# Antibody recognition of a macro domain-containing protein

The site on this macro domain-containing protein posed a mixed chemical problem. Its loops and helices set aromatic and aliphatic side chains among lysines, arginines and acids, so an antibody Fv had to cover nonpolar surface while accommodating charge. All structures were modelled, and whether a change raised, lowered or preserved binding was decided by computation, not measurement. Residues are numbered sequentially along each chain.

Target: MKYKEEVKDLFSVSEDYYFAHCISADFGMGKGIVVEFNKRFDMKHILQRKYPEYAKHFMDCKISGDCILEGRVLNLITKERYFHKPTLAAMKAALQKMKEICERESIYKIAMPTIGAGLDRLKWEDVATQIKNVFEDTEIEILVCKLK

Starting Fv: VH: EVQLQESGPSLVKPSQTLSLTCSVTGDSVTDEFWSWIRKFPGNKLEYMGYIDRDGDTIYHPSLKSRISITRDTSKNQYYLQLNSVTTEDTATYYCARIPLDYWGQGTSVTVSS VL: DIVLTQSPATLSVTPGDSVSLSCRASQSVGNELHWYQQKSHESPRLLIKYVDELQSGIPSRFSGSGSGTDFTLSINSVETEDFGMYFCQQADEGDQTFGGGTKLEIK

The two are predicted to dock like this:
């Protein structure tokens, strides 16, 4: 794998990048960078229409973490509700699902923000370690775009 | 156990700012999402908005121009300010933790000259 | 805006009766439909979350059902402590709305 962190606008990356970001199973997108994903891609509306019972399914089946690819966006599902905090175990499970999707769909370049920080209260160093561990045996390029 | 308690004036004059305090015990204002709800005469409930654990806010669109929700993490309190009140803002005001599983006792506010 | 319409506005019953309270949404709300009870001089209390999940500590005589736009709160064998207001709520993260309420009162 190739791993790089840069101070860069996430949405300025070349068109051969897929985006990754974290969301909740209820598709809450009212705060943080997910607002921009929703604005640019209409993501909340699309996910709600395609997966109208997803939050109930996630909860009833006790899914630890998941990933939904929609267009160029890999939506990492790390928690049930927008006001919850994920665990590192949920983050790892979501990243593993993302890896499976990328292998199946031949995705080799992923751009993401510092996922799991802020409202989610995960330490970036722990999340970055998980990303490197999950993708270490792949040819996938991971670009982490940090704000100034 | 989580407990919330509203405090503030029971009477406010039209055009003034309504200011309320929610005191929280058994939980931290930096660990959860905290909301304000009001109940009008006639039993209509209105959701007003919330403050998240980073201190950022989301307001109901109908109130966005007049409302401010803030916090003081050292006092473990969060606050409602509602500007330019009218008699139509007369209500019982509640603070509540999202997902509305814990509510304060409510405080009755009358807007009258 | 999603409008929640509760009916009837008032329901007069004798203790021991079984009742159903209706909540109709102006558009589909998925499973984001919750029910609250408010007795005189008390705060609202969460009864049912996600249409049909009973909140911890709530008696099993309460149940929820429905899908899409039509939802029901049922009380099997009403007890004297059940009289008061009942509200439905749709809980989208930034645009939450409540129904107008149903008053459950003694006949």
């Amino acid at each position: 794998m190739k791993y790089k962190e840069e101070v860069k606008d996430l949405f300025s990356v070349s068109e051969d990048y897929y985006f990754a970001h974290c969301i909740s199973a209820d598709f809450g997108m009212g705060k943080g960078i997910v607002v921009e994903f929703n604005k640019r891609f209409d993501m909340k509306h699309i996910l709600q229409r395609k997966y109208p019972e997803y939050a109930k399914h996630f909860m009833d089946c006790k899914i630890s973490g998941d990933c939904i690819l929609e267009g160029r966006v890999l939506n990492l599902i790390t928690k049930e509700r927008y006001f919850h905090k994920p665990t590192l175990a949920a983050m790892k499970a979501a990243l593993q699902k993302m890896k499976e999707i990328c292998e199946r769909e031949s995705i080799y370049k992923i751009a993401m923000p510092t996922i799991g920080a802020g409202l989610d209260r995960l330490k970036w160093e722990d999340v970055a370690t998980q990303i490197k561990n999950v993708f270490e045996d792949t040819e996938i390029e991971i670009l982490v775009c940090k704000l100034k | 156990e989580v407990q919330l308690q509203e405090s503030g004036p029971s009477l406010v004059k039209p055009s003034q700012t309504l200011s309320l305090t929610c005191s929280v015990t058994g939980d931290s204002v930096t660990d959860e999402f905290w909301s304000w709800i009001r109940k009008f005469p006639g039993n209509k409930l209105e959701y007003m908005g919330y403050i998240d654990r980073d201190g950022d806010t989301i307001y109901h669109p109908s109130l966005k121009s007049r409302i401010s929700i803030t916090r003081d993490t050292s006092k473990n309190q969060y606050y409602l300010q509602l500007n330019s009140v009218t008699t139509e803002d007369t209500a019982t005001y509640y603070c509540a933790r999202i997902p509305l599983d814990y509510w304060g006792q409510g405080t009755s506010v009358t807007v009258s000259s | 805006d999603i409008v929640l319409t509760q009916s009837p506005a008032t329901l007069s019953v004798t203790p021991g009766d079984s009742v159903s309270l209706s909540c109709r949404a102006s558009q589909s709300v998925g499973n984001e439909l919750h029910w609250y009870q408010q007795k005189s001089h008390e705060s609202p209390r969460l009864l049912i979350k996600y249409v049909d999940e009973l909140q911890s500590g709530i008696p099993s005589r309460f149940s929820g059902s429905g899908s899409g736009t039509d939802f029901t709160l049922s009380i099997n064998s009403v007890e004297t402590e059940d009289f008061g207001m009942y509200f439905c709520q749709q809980a989208d993260e930034g645009d939450q709305t409540f129904g107008g309420g149903t008053k459950l009162e003694i006949k």

## Heavy-chain Pro99→Ala

Once Pro99→Ala was introduced in CDR-H3, the predicted interaction strengthened. Both residues rested against the target's Phe83, so that contact did not explain the gain. Removing the proline ring may have let the loop settle differently, and a salt bridge appeared between light-chain Asp52 and the target's Lys56. The substitution was kept.

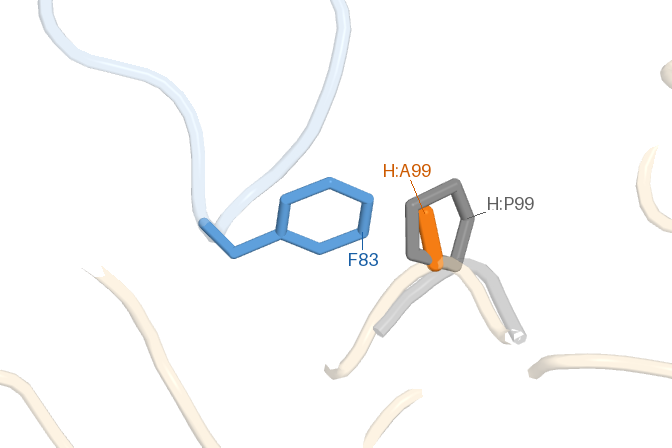
Heavy-chain Pro99→Ala beside Phe83, with the old side chain gray, the new one orange and target residues blue. Dashes in these pictures mark polar contacts in a single prediction; some don't hold up in repeat predictions, and the text doesn't count them.

## Heavy-chain Phe33→Met + Ile98→Met

For the Phe33→Met + Ile98→Met variant, predicted affinity declined sharply. Phe33 in CDR-H1 had spanned the target's Tyr82, Phe83 and Leu119, whereas methionine reached only Phe83. Met98 retained isoleucine's contacts with both target rings. Two flexible chains perhaps supported this patch poorly, though neither could be blamed alone.

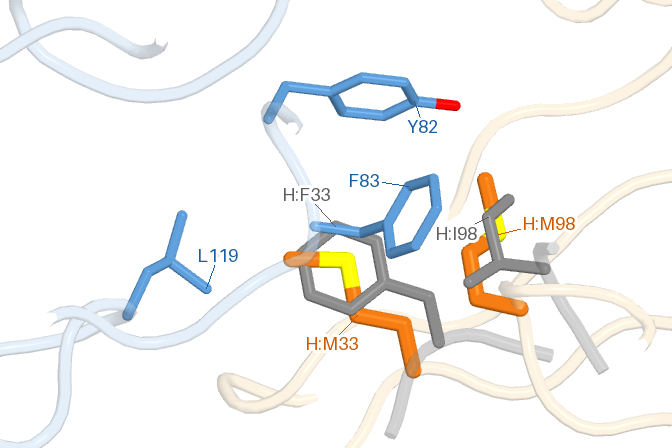
Heavy-chain Phe33→Met + Ile98→Met with the target's Tyr82, Phe83 and Leu119.

## Heavy-chain Ile98→Gly

The computed affinity of the Ile98→Gly variant, set against the best design so far, came out far behind. No reliable binding arrangement emerged. Glycine removed the branched hydrocarbon that had lain against the target's Tyr82 and Phe83, and probably loosened CDR-H3 too.

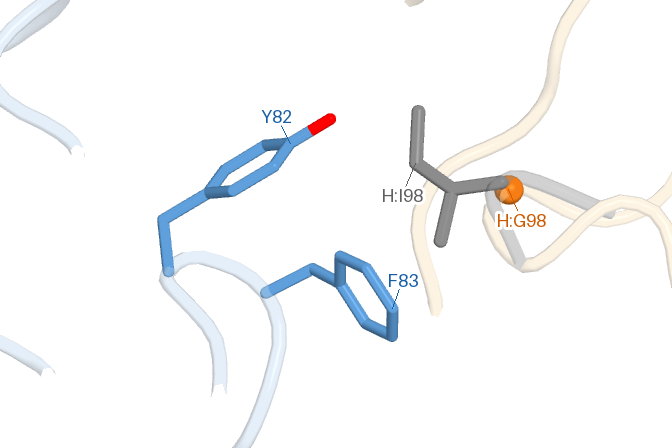
Heavy-chain Ile98→Gly, overlaid on the earlier pose, with the target's Tyr82 and Phe83.

## Heavy-chain Arg53→Phe + Ile58→Leu

The Arg53→Phe + Ile58→Leu variant's predicted engagement with the target remained steady. In CDR-H2, Arg53 had hydrogen-bonded to the target backbone at Phe83, His84 and Leu119, but lay near the positive Lys79 and Arg121. Phenylalanine gave up bonds and repulsion alike, possibly an even trade, while still touching the target's Lys85 and Leu119. Leu58 preserved contact with the target's Gly30 and Lys31. The pair was not kept.

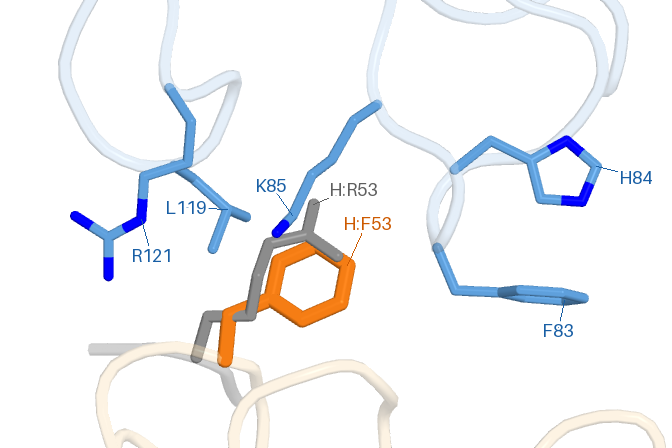
Heavy-chain Arg53→Phe with the target's Phe83, His84, Lys85, Leu119 and Arg121.

## Heavy-chain Asp52→Ala + light-chain Tyr50→His

Carrying heavy-chain Asp52→Ala + light-chain Tyr50→His, the modelled complex appeared far less stable than the best design so far. Its geometry was uncertain. Alanine could not reproduce aspartate's salt bridge to the target's Lys31. Histidine offered a smaller ring where tyrosine had covered the target's Met59 and hydrogen-bonded to Arg81. Either loss could have mattered.

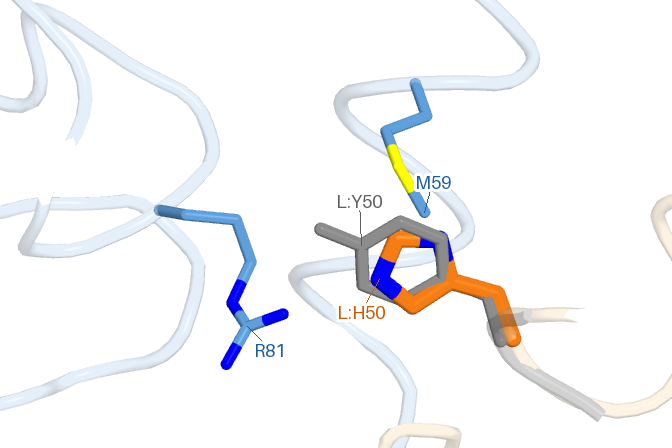
Light-chain Tyr50→His, overlaid on the earlier pose, with the target's Met59 and Arg81.

## Heavy-chain Ile98→Phe + Ala99→Val

With Ile98→Phe + Ala99→Val, the binder was expected to bind less tightly. Both larger residues kept their predecessors' partners, but heavy-chain Tyr50 lost contact with the target's Tyr82. Extra bulk in CDR-H3 may have disturbed the fit around the target's two rings.

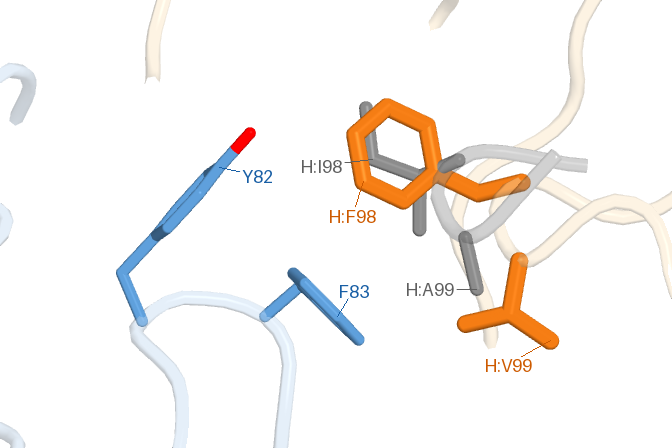
Heavy-chain Ile98→Phe + Ala99→Val with the target's Tyr82 and Phe83.

## Light-chain His34→Trp + Ala91→Pro

Once His34→Trp + Ala91→Pro was introduced, the modelled interaction strengthened. Tryptophan, like histidine, only grazed the target's Arg81. Proline in CDR-L3 preserved a backbone hydrogen bond to that arginine and also nestled against it, while light-chain Glu32 shed an unfavorable approach to the target's Asp26. A stiffer, closer-fitting loop was a plausible cause, but the substitutions were not separated. Both were carried forward.

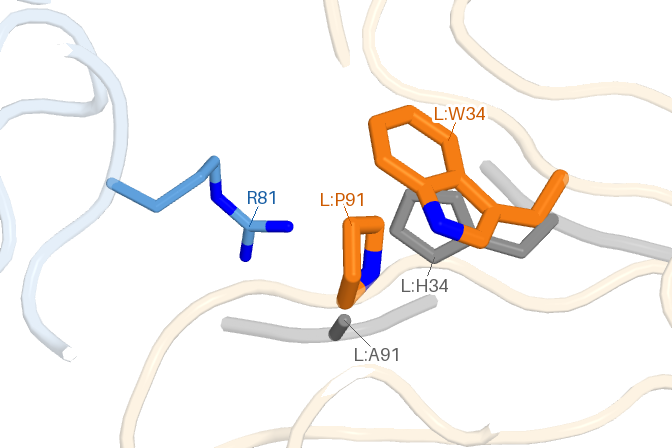
Light-chain His34→Trp + Ala91→Pro with the target's Arg81.

## Heavy-chain Phe33→Met + light-chain Glu53→Asn

For the heavy-chain Phe33→Met + light-chain Glu53→Asn variant, computed affinity held steady. Methionine again lost the target's Tyr82 and Leu119. Asparagine in CDR-L2 stayed against the target's Met59 and added hydrogen bonds to Lys56 and Asp60. Those bonds may have offset a loss, or methionine may have cost little by itself. Neither substitution was retained.

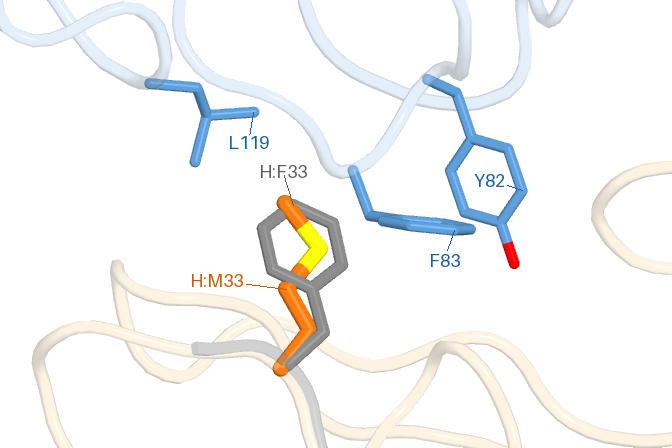
Heavy-chain Phe33→Met with the target's Tyr82, Phe83 and Leu119.

## Heavy-chain Arg53→Glu + light-chain Asp92→Gln

The predicted affinity of the heavy-chain Arg53→Glu + light-chain Asp92→Gln variant came out even with the best design so far. Glutamate exchanged arginine's backbone hydrogen bonds for a salt bridge to the target's Lys85, and several heavy-chain contacts with Leu119 disappeared. Glutamine traded a salt bridge to the target's Lys44 for hydrogen bonds to Gln48 and the Asp26 backbone. The exchanges seemingly balanced, and were not adopted.

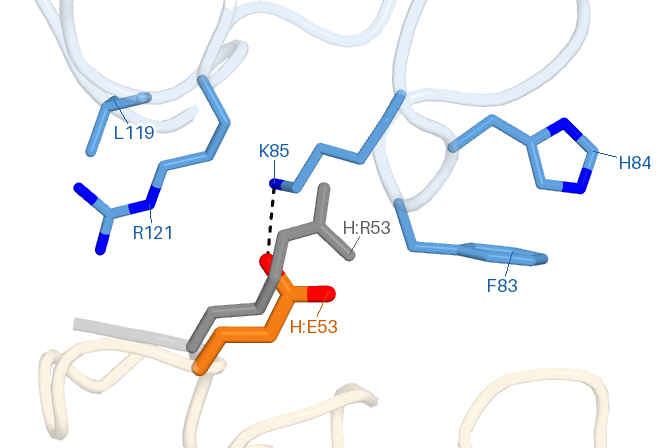
Heavy-chain Arg53→Glu with the target's Phe83, His84, Lys85, Leu119 and Arg121.

## Heavy-chain Phe33→Val

The Phe33→Val variant's engagement with the target likely faded in the model. Valine touched the target's Phe83 but fell short of Tyr82 and Leu119, and heavy-chain Asp52 and Arg53 also lost their hold on Leu119. This isolated substitution suggested that hydrophobicity needed sufficient reach here.

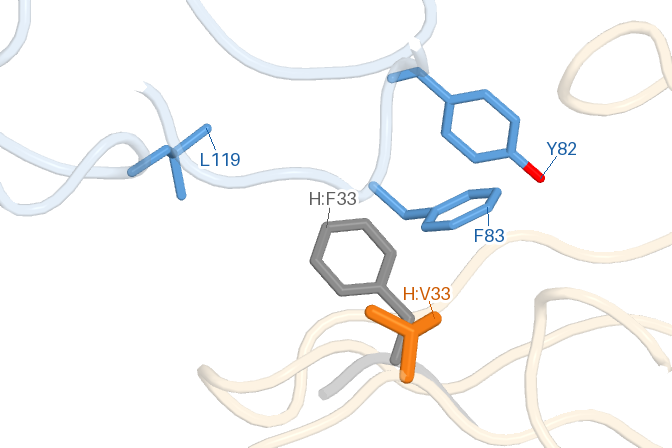
Heavy-chain Phe33→Val with the target's Tyr82, Phe83 and Leu119.

## Light-chain Gly30→Tyr + Asn31→Pro

Carrying Gly30→Tyr + Asn31→Pro, the predicted complex appeared less stable. Glycine had only brushed the target's Pro52. Tyrosine reached the target's Glu53, but proline kept just Lys56 of asparagine's two partners, Glu53 and Lys56. Light-chain Glu32 and Tyr50 both left the target's Ala55, suggesting that a reshaped CDR-L1 sat less well against the helix.

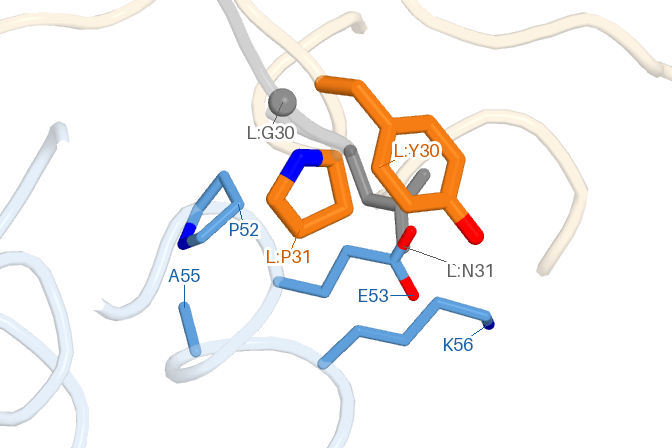
Light-chain Gly30→Tyr + Asn31→Pro with the target's Pro52, Glu53, Ala55 and Lys56.

## Heavy-chain Phe33→Tyr + Ile98→Met

With Phe33→Tyr + Ile98→Met, the binder was expected to bind much less tightly. Tyrosine touched the target's Phe83 and His84 and hydrogen-bonded to the Lys85 backbone, but abandoned Tyr82 and Leu119. Met98 also lost Tyr82, and heavy-chain Asp52 lost its salt bridge to the target's Lys31. The new hydrogen bond apparently could not repay this shift.

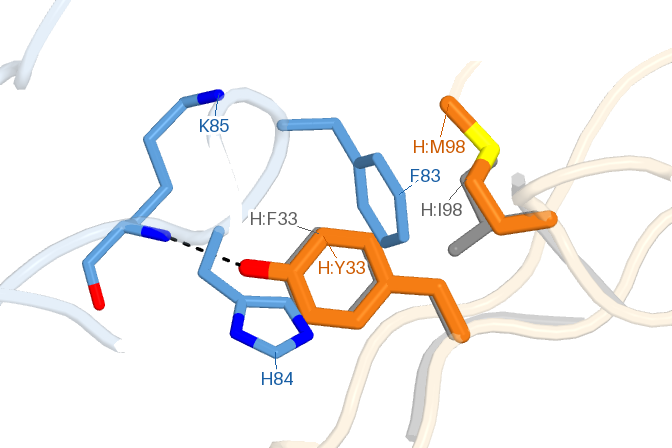
Heavy-chain Phe33→Tyr + Ile98→Met with the target's Phe83, His84 and Lys85, the old binder overlaid on the new pose.

## Heavy-chain Tyr50→Val + light-chain Gly30→Glu

Once heavy-chain Tyr50→Val + light-chain Gly30→Glu was introduced, the predicted interaction weakened greatly. The model found no convincing placement. Valine removed a ring that had bridged the target's Lys31 and Tyr82, while glutamate put charge at a peripheral position near the target's Pro52 and Glu53. Their separate costs remained unknown.

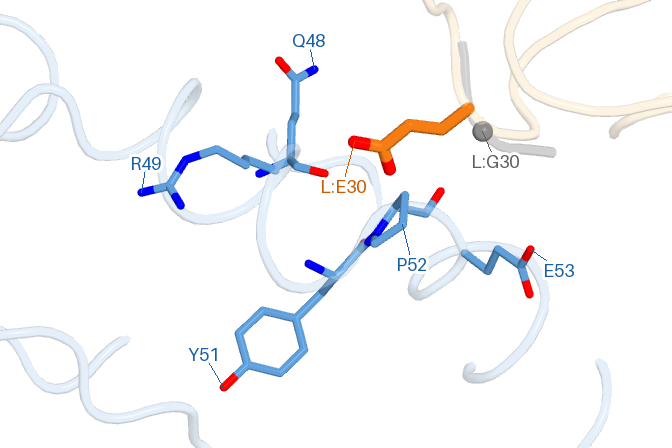
Light-chain Gly30→Glu, overlaid on the earlier pose, with the target's Gln48, Arg49, Tyr51, Pro52 and Glu53.

## Heavy-chain Ile58→Leu + light-chain Glu32→Leu

For the heavy-chain Ile58→Leu + light-chain Glu32→Leu variant, predicted affinity improved. Leu58 touched the target's Gly30 as well as Lys31. Leu32 kept contact with the target's Ala55 and added Asp26, a neighbor that a neutral side chain could approach without repulsion. Leu58 had earlier appeared in a pair that changed little, which hinted at Leu32 without isolating it. Both were kept.

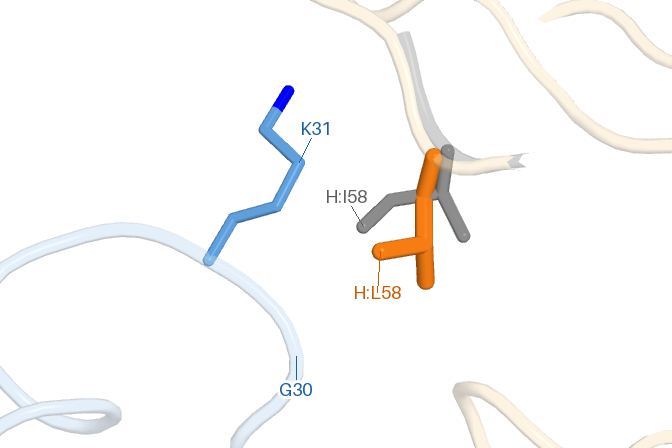
Heavy-chain Ile58→Leu with the target's Gly30 and Lys31.

## Light-chain Tyr50→His + Glu93→Asn

The computed affinity of the Tyr50→His + Glu93→Asn variant came out far behind the best design so far. No dependable complex was obtained. Tyrosine had by then covered the target's Ala55, Lys56 and Met59 and hydrogen-bonded to Glu80. Glutamate had accepted hydrogen bonds from the target's Met29 and Gly30 backbone, a role for which shorter, uncharged asparagine was probably less suited.

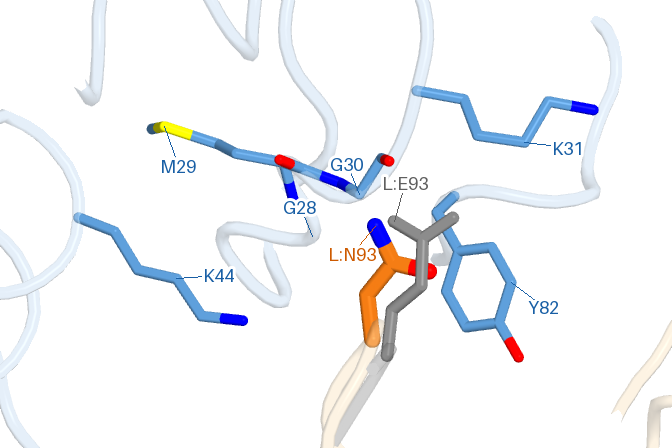
Light-chain Glu93→Asn, overlaid on the earlier pose, with the target's Gly28, Met29, Gly30, Lys31, Lys44 and Tyr82.

## Heavy-chain Tyr50→Val + light-chain Asp92→Ile

The heavy-chain Tyr50→Val + light-chain Asp92→Ile variant's modelled engagement fell away steeply. Its position on the target could not be established. Isoleucine could replace neither aspartate's salt bridge to the target's Lys44 nor its hydrogen bond to Gln48. Both variants bearing Val50 fared this way, implicating the missing ring without proving it responsible.

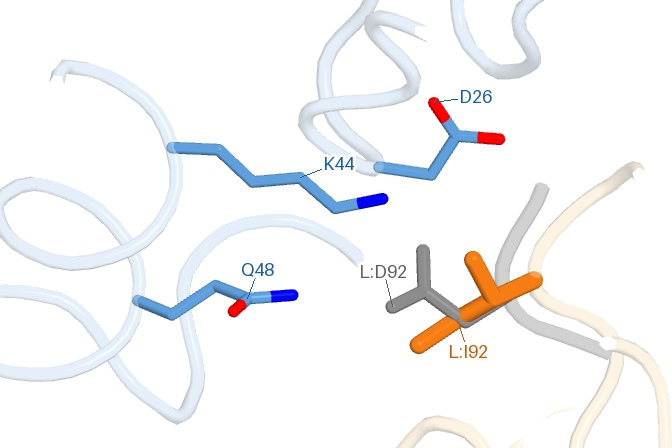
Light-chain Asp92→Ile, overlaid on the earlier pose, with the target's Asp26, Lys44 and Gln48.

## The resulting Fv and the site's preferences

The best design overall combined heavy-chain Ile58→Leu + Pro99→Ala with light-chain Glu32→Leu + His34→Trp + Ala91→Pro. It had a confidently modelled interface and was predicted to bind far better than the starting Fv.

Final Fv: VH: EVQLQESGPSLVKPSQTLSLTCSVTGDSVTDEFWSWIRKFPGNKLEYMGYIDRDGDTLYHPSLKSRISITRDTSKNQYYLQLNSVTTEDTATYYCARIALDYWGQGTSVTVSS VL: DIVLTQSPATLSVTPGDSVSLSCRASQSVGNLLWWYQQKSHESPRLLIKYVDELQSGIPSRFSGSGSGTDFTLSINSVETEDFGMYFCQQPDEGDQTFGGGTKLEIK

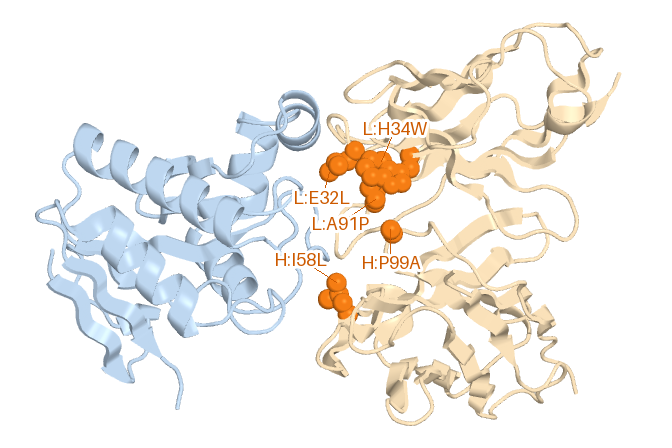
The final complex, with the target pale blue, the binder pale orange and side chains differing from the start as orange spheres.

The predictions favored a fitted nonpolar surface around the target's Tyr82, Phe83 and Leu119, supplied by heavy-chain Phe33, branched Ile98 and small Ala99. Beside it, they favored keeping Tyr50 in both chains and the acids at heavy-chain 52 and light-chain 93, which met the target's Lys31 and Met29–Gly30 backbone respectively, although these four were only changed in pairs. The paired gains supported heavy-chain Leu58, a neutral light-chain Leu32 near the target's Asp26, and light-chain Pro91 with Trp34 by its Arg81.

Heavy-chain 53 appeared tolerant, and light-chain 92 accepted another polar residue. The changes to avoid, by these predictions, were shrinking heavy-chain 33 or 98 and, less certainly, putting methionine at 98, crowding CDR-H3, shortening either Tyr50 or reshaping light-chain 30–31.